Scientist: The target is a DinB-like domain-containing protein from the FCB group: MFKQLNWIERKFAFDFPVEIFPVIIERFRGTPARLEEMTKNLSEKILTFKPDGKWSIKEQAGHLIDLEDLGEKRLDDYLHGKEILSPADMTNKKTYEAGYNQKNINDLLKEFRTAREHLVHRLENLTKEQAAIVSVHPRLNRKMRIIDWAYFMSEHDDHHLTSIRLLKGIKV

The starting design is a 71-residue minibinder: MSSLVDGLSPEEREEIFKKARKVFIETVEEYERGMAGMGDEALWRLFQKAMESMTPPEREVYLNIINNLSI

Computed backbone of the complex, before any changes:
């Protein structure tokens, strides 16, 4: 597989109609199932392997878990009319400090699925008008409708699933 | 498959990681202090500037850290 584009180099148009939101929601809902399939039957050695500067498979799963709280907070920001979304910790301190390599992969997968299903439930119950509510992403400095933010999170999911796929191919 | 850190001692690899992560954190802090809201193009340029003083193995590790940038 050729080298994927760095996440920070990604450019987003956010120009699709709000009516594609159901398609985005199904993609977003699907991340736990894809993560579960990708990690099925992997040894602890593979799950915990850390190439220099990269997160292990367990740490990437944990990173996705860590971001679900931010996702919930940002949805609240939109619905409460905040002009600027709550910022992420760009240094990912929580992920580096959580010790995810010492945790059971099945517990991580269950935690992520539960958190993601809650956020999906909130998204799928939004009205069309709510899905179009705009706020500003503080790092990107971009106006983003709720549907743009959901798309952005789905693209981020796939970035990490791609990284996990590459780690599965490493002989350890 | 092969990495520029392959063949380095565990101690050398740990030092490279510590340096790369320290520079990453410092660059993020610089962006937040003086460039907040200028967008990812500005932040990427800061990361690229920081890499100019790095060795090739340091750059490899640094880019891996950058690639975990959050949402």

Where does it sit?

Colleague: Binder helix 1 lies against target loop residues M90 and T91, helix 2 meets target I8 and R139, and helix 3 runs along target D52 to W55. The binder's tail places I71 among target L67, L70, F152 and H156. Every structure and binding outcome here comes from computation, with no experimental measurement behind it.

Scientist: What does the mutation M38Q do, in the binder loop before helix 2?

Colleague: Computed binding stays about level. Neither methionine nor glutamine makes a lasting contact with the target, which probably explains why the added polarity matters little. The start remains the running best.

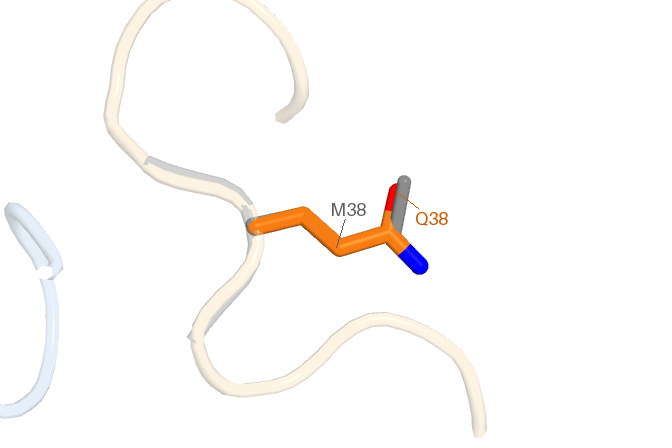
M38Q is shown with the old side chain gray and the new one orange; target residues, blue in close-ups, are too distant to appear. Throughout, dashed lines are the polar contacts of just the one model drawn; the text counts only contacts that most of the models share.

Scientist: And L43V, in helix 2?

Colleague: It is predicted to bind worse and is dropped. Leucine touches both target I8 and R139, while the shorter valine reaches only I8. Binder Y31 also loses its hydrogen bond to the R139 backbone. Reach seems to matter here.

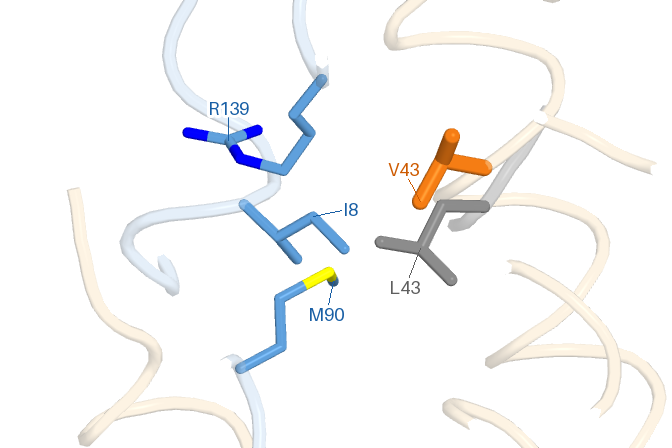
L43V appears with target I8, M90 and R139.

Scientist: What about L43M together with I65F, in helix 3?

Colleague: Computed binding goes down, so neither is kept. Methionine preserves the contacts with target I8 and R139 and adds M90. Phenylalanine meets target Y96, but position 65 loses its packing and backbone hydrogen bond with target G53. The bulky ring may unsettle helix 3, though this trial cannot separate the mutations.

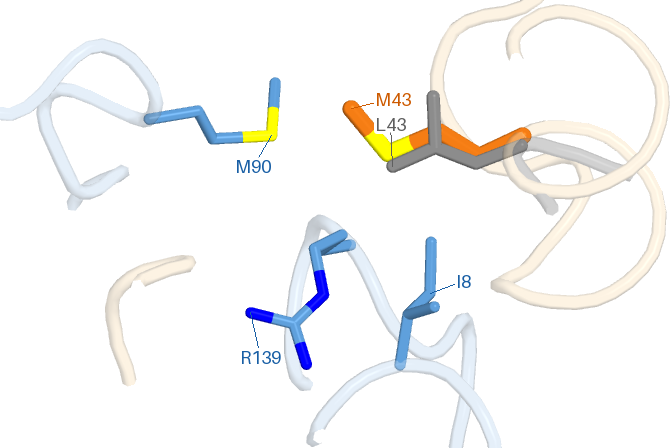
L43M is drawn beside target I8, M90 and R139.

Scientist: How does L43I fare with N67T, near the end of helix 3?

Colleague: That pair is predicted to bind worse, and the start stands. Isoleucine, like valine, misses target R139. Threonine gains a hydrogen bond to target N6 but gives up asparagine's bond to the backbone of target W7. Either loss could contribute.

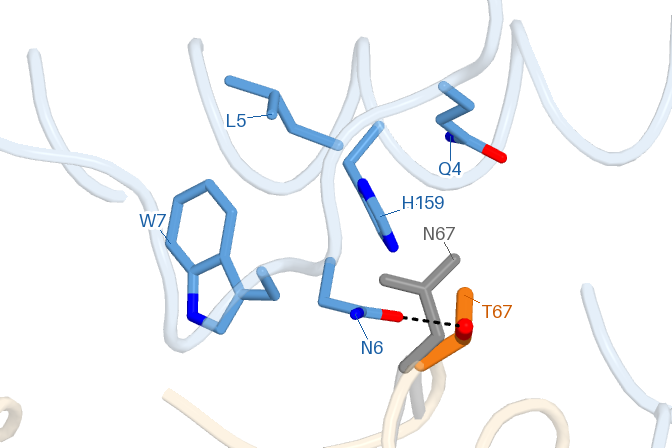
N67T is shown with target N6, W7 and H159.

Scientist: And Y31F, in helix 1, with N67D?

Colleague: Computed binding goes up, and both mutations enter the running best. Without its hydroxyl, binder residue 31 trades a hydrogen bond to the target R139 backbone for packing against that residue, while still touching target M90. Aspartate keeps the bond to target W7, rests against target N6 and H159, and hydrogen-bonds to H159 through its side chain. A carboxylate is a plausible partner for histidine, but neither mutation can be credited alone.

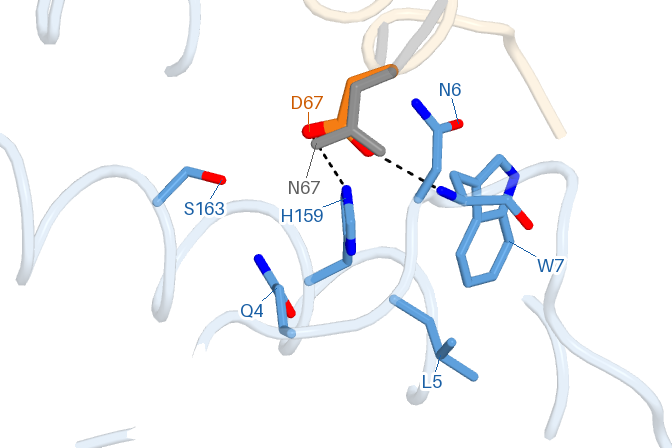
N67D appears among target N6, W7, H159 and S163.

Scientist: What happens next door with N68Q?

Colleague: There is little change in predicted binding, so asparagine stays. It already touches target W55 and bonds through its backbone to target N92. The longer glutamine adds contact with target K54 and hydrogen bonds to the G53 and W55 backbones. Those bonds may only repay the cost of displacing water and ordering a more flexible side chain.

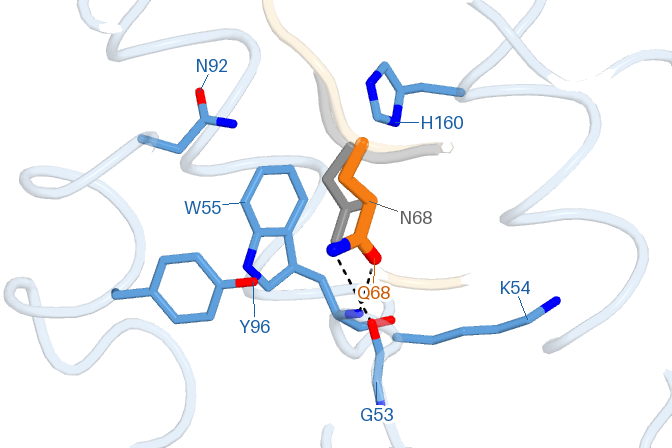
N68Q is shown with target G53, K54, W55 and N92.

Scientist: What about V61Y, in helix 3, with I71W at the tail's tip?

Colleague: Computed binding is about the same, and neither is carried forward. Tyrosine keeps valine's contact with target D52 and adds G53. Tryptophan loses target L70 but reaches F28 and M153 and hydrogen-bonds to the target L67 backbone, while its own backbone still holds target R74. There seems to be room for a large ring, though the mutations could offset each other.

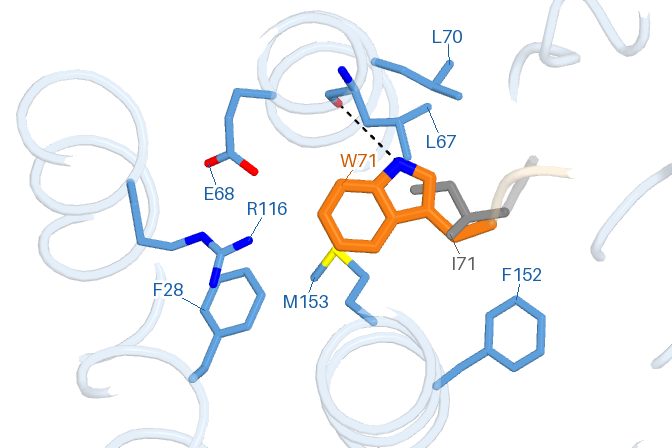
I71W is drawn with target F28, L67, L70, F152 and M153.

Scientist: And V5T, in the binder's opening loop?

Colleague: Predicted binding holds steady, and valine remains. Both side chains lie against target D52, and threonine adds a hydrogen bond to it. Water may satisfy that aspartate about as well.

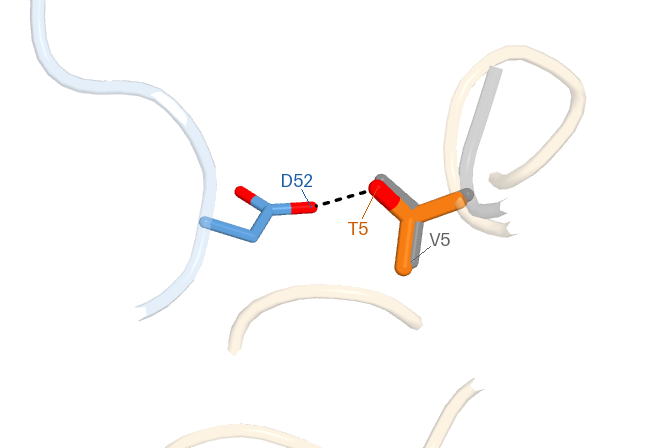
V5T appears beside target D52.

Scientist: What does L63F do in helix 3?

Colleague: It leaves computed binding essentially unchanged and is not kept. Either residue bonds to target N6 through the binder's backbone, and the ring finds no lasting contact of its own.

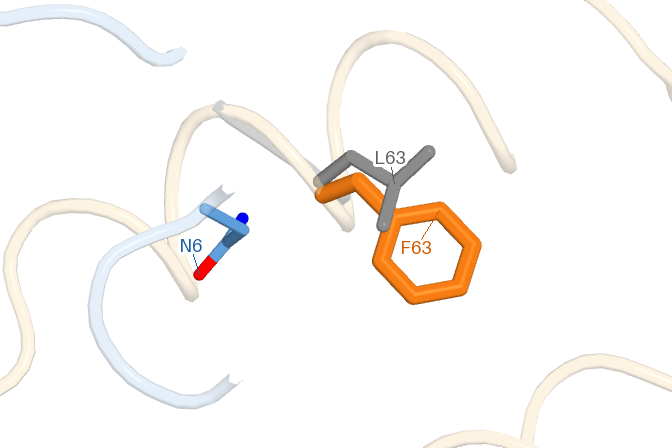
L63F is shown with target N6.

Scientist: How about V28H, in helix 1?

Colleague: The design is predicted to bind worse, so valine stays. Valine nestles against target M90 and T91, whereas histidine keeps only M90. Binder F31 and E32 also lose contact with M90, suggesting that the larger, polar ring disturbs the fit of this helix face.

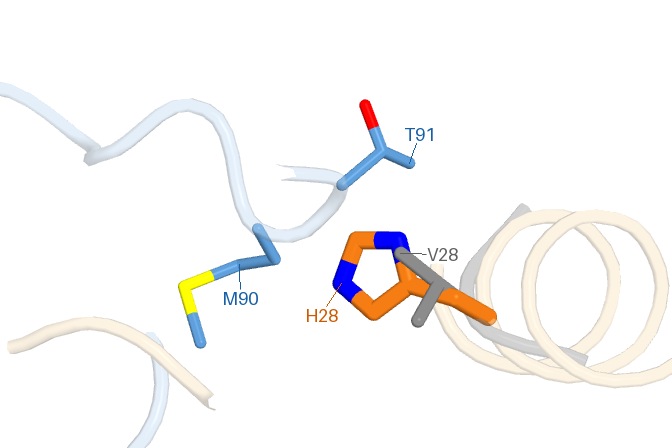
V28H is drawn beside target M90 and T91.

Scientist: Back in helix 3, what about L63M?

Colleague: Computed binding hardly moves, and leucine is retained. Methionine keeps the backbone bond to target N6 and adds side-chain contact with it. Leucine, phenylalanine and methionine all seem to serve similarly here.

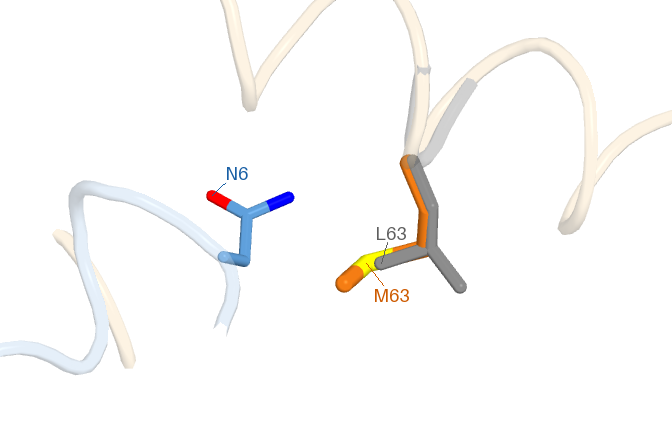
L63M appears with target N6.

Scientist: And F24Y, in helix 1?

Colleague: This design is predicted to bind better and becomes the running best. Phenylalanine only grazes target M90 and T91, while tyrosine hydrogen-bonds to the M90 backbone. Binder V28 loses its contact with T91, apparently an affordable cost. A hydroxyl on a rigid ring already near its partner may form a bond with little loss of freedom.

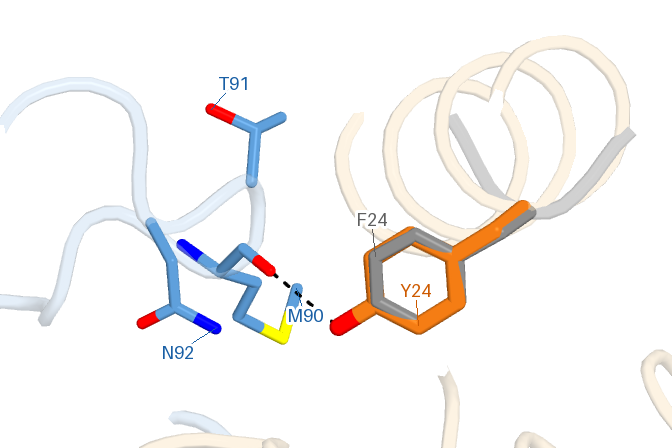
F24Y is shown with target M90, T91 and N92.

Scientist: What about L4A, in the opening loop, combined with N68Q?

Colleague: Predicted binding is much the same, so both are left behind. Neither leucine nor alanine engages the target steadily. Glutamine again bonds to the target G53 and W55 backbones, while binder I66 loses contact with target I8, which may offset the gain.

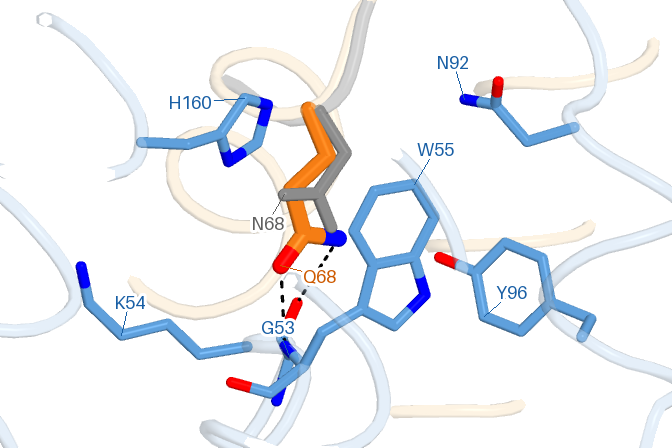
N68Q appears beside target G53, K54, W55 and N92.

Scientist: How does E41M, in helix 2, do with I71Y?

Colleague: Computed binding goes down sharply, and the pair is discarded. Glutamate only brushes target K11, whereas methionine lies against E9 and K11. Tyrosine gains target M153, but loses isoleucine's contacts with target L70 and W149 and the backbone bond to target R74. Tryptophan keeps that bond in its trial, so a poorly seated tail is a likelier explanation than size alone. E41M may share the blame.

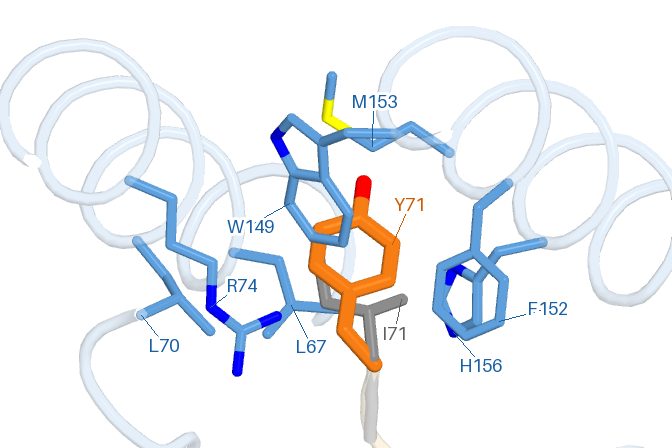
I71Y is drawn among target L67, L70, R74, W149, F152, M153 and H156.

Scientist: And V5T together with N68Q?

Colleague: They make no real difference to computed binding, and the running best stands. Threonine adds its hydrogen bond to target D52, and glutamine adds its bonds to target G53 and W55. They appear no more useful together than apart.

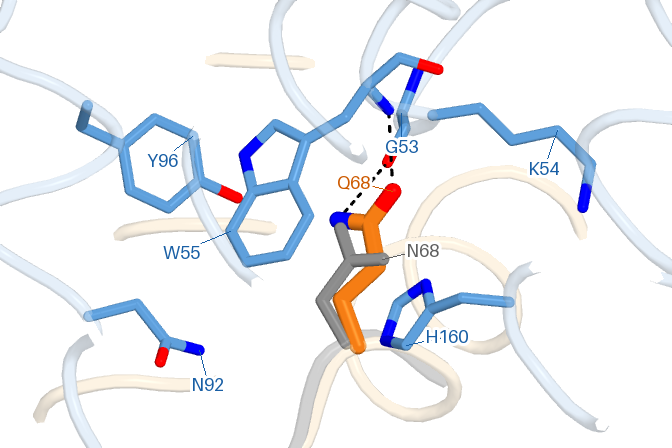
N68Q is drawn with target G53, K54, W55 and N92.

Scientist: What about F47L, in helix 2, with D67T?

Colleague: That trial is predicted to bind worse, so neither is kept. Leucine loses phenylalanine's faint contact with target I8. Threonine gives up aspartate's packing and its side-chain bonds to target W7 and H159, leaving a backbone bond to H159. Both designs with threonine here lose the W7 bond, which casts suspicion on it, although each carries another mutation.

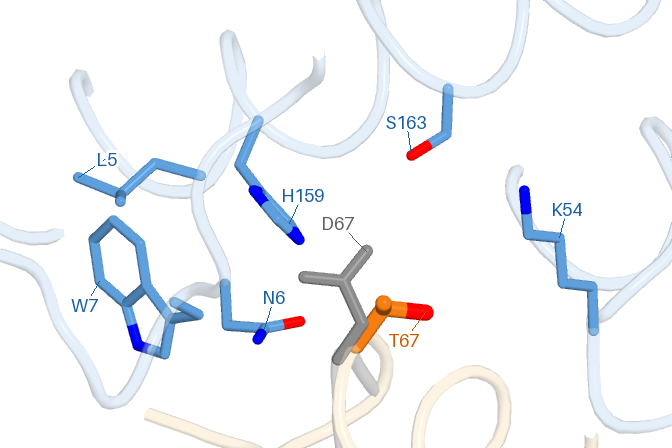
D67T is shown with target N6, W7 and H159.

Scientist: And N68Q alone, on the present running best?

Colleague: Computed binding is again about level, and asparagine stays. Glutamine bonds to target Y96 this time, as well as to G53 and W55. As in every N68Q trial, binder I66 loses target I8, so the mutation may simply exchange contacts.

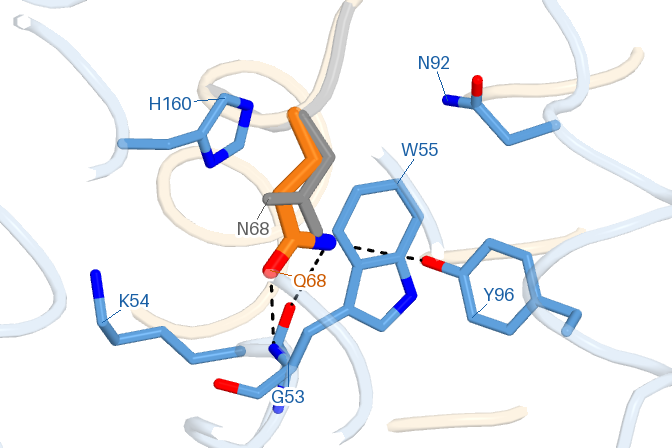
N68Q appears with target G53, W55, N92 and Y96.

Scientist: What happens with V28A, in helix 1, and D40M, in helix 2?

Colleague: Computed binding goes down, and both are dropped. Alanine still touches target M90. Methionine keeps aspartate's packing against target I8, R139 and L140 but cannot form its salt bridge with R139. Losing that charge pair is a plausible cause, though the smaller side chain at binder position 28 may contribute.

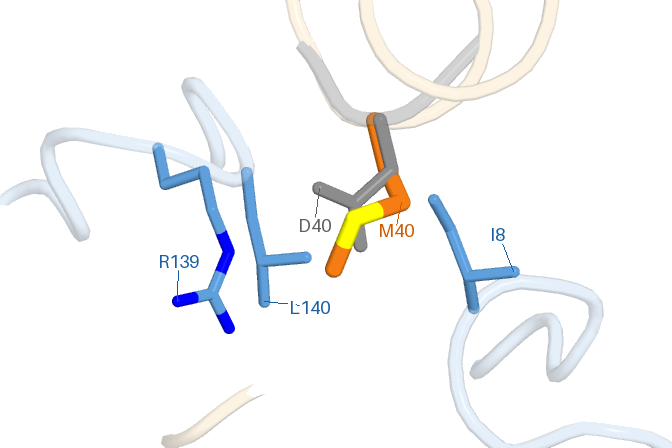
D40M is shown beside target I8, R139 and L140.

Scientist: Which design is best overall?

Colleague: The one carrying F24Y, Y31F and N67D. It is predicted to bind better than the start, and its interface is modelled with confidence. Its sequence is: MSSLVDGLSPEEREEIFKKARKVYIETVEEFERGMAGMGDEALWRLFQKAMESMTPPEREVYLNIIDNLSI

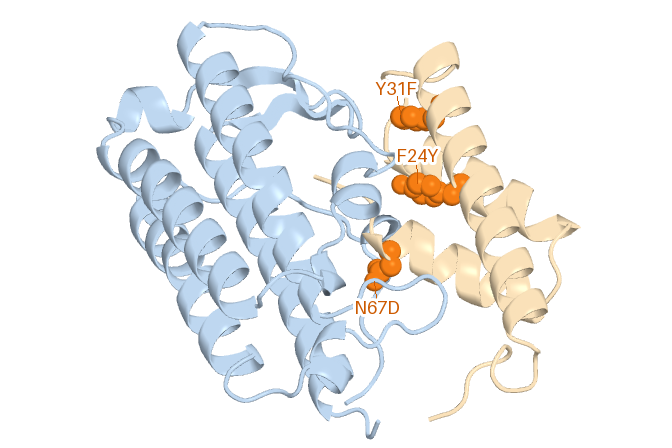
The whole final complex shows the target in pale blue and the binder in pale orange, with the F24Y, Y31F and N67D side chains as orange spheres.

Scientist: So what does this target want from a binder?

Colleague: The predictions favor tyrosine at binder position 24, bonding to the target M90 backbone. They also favor the combination of a nonpolar ring at 31, against target M90 and R139, and aspartate at 67, bonding to target W7 and H159. Around these, they support keeping a compact valine at 28, an acid at 40 facing target R139, and leucine at 43 spanning target I8 and R139. Binder position 71 suits a hydrophobic side chain that fits the target's helical pocket while leaving the backbone bonded to target R74.

The predictions argue against valine at binder position 43 and histidine at 28. With less certainty, because the mutations come in pairs, they also discourage phenylalanine at 65, threonine at 67, tyrosine at 71 and removing the charge at 40. Extra hydrogen bonds from binder positions 5 and 68 bring no clear computed gain, so each new contact needs weighing against what it displaces.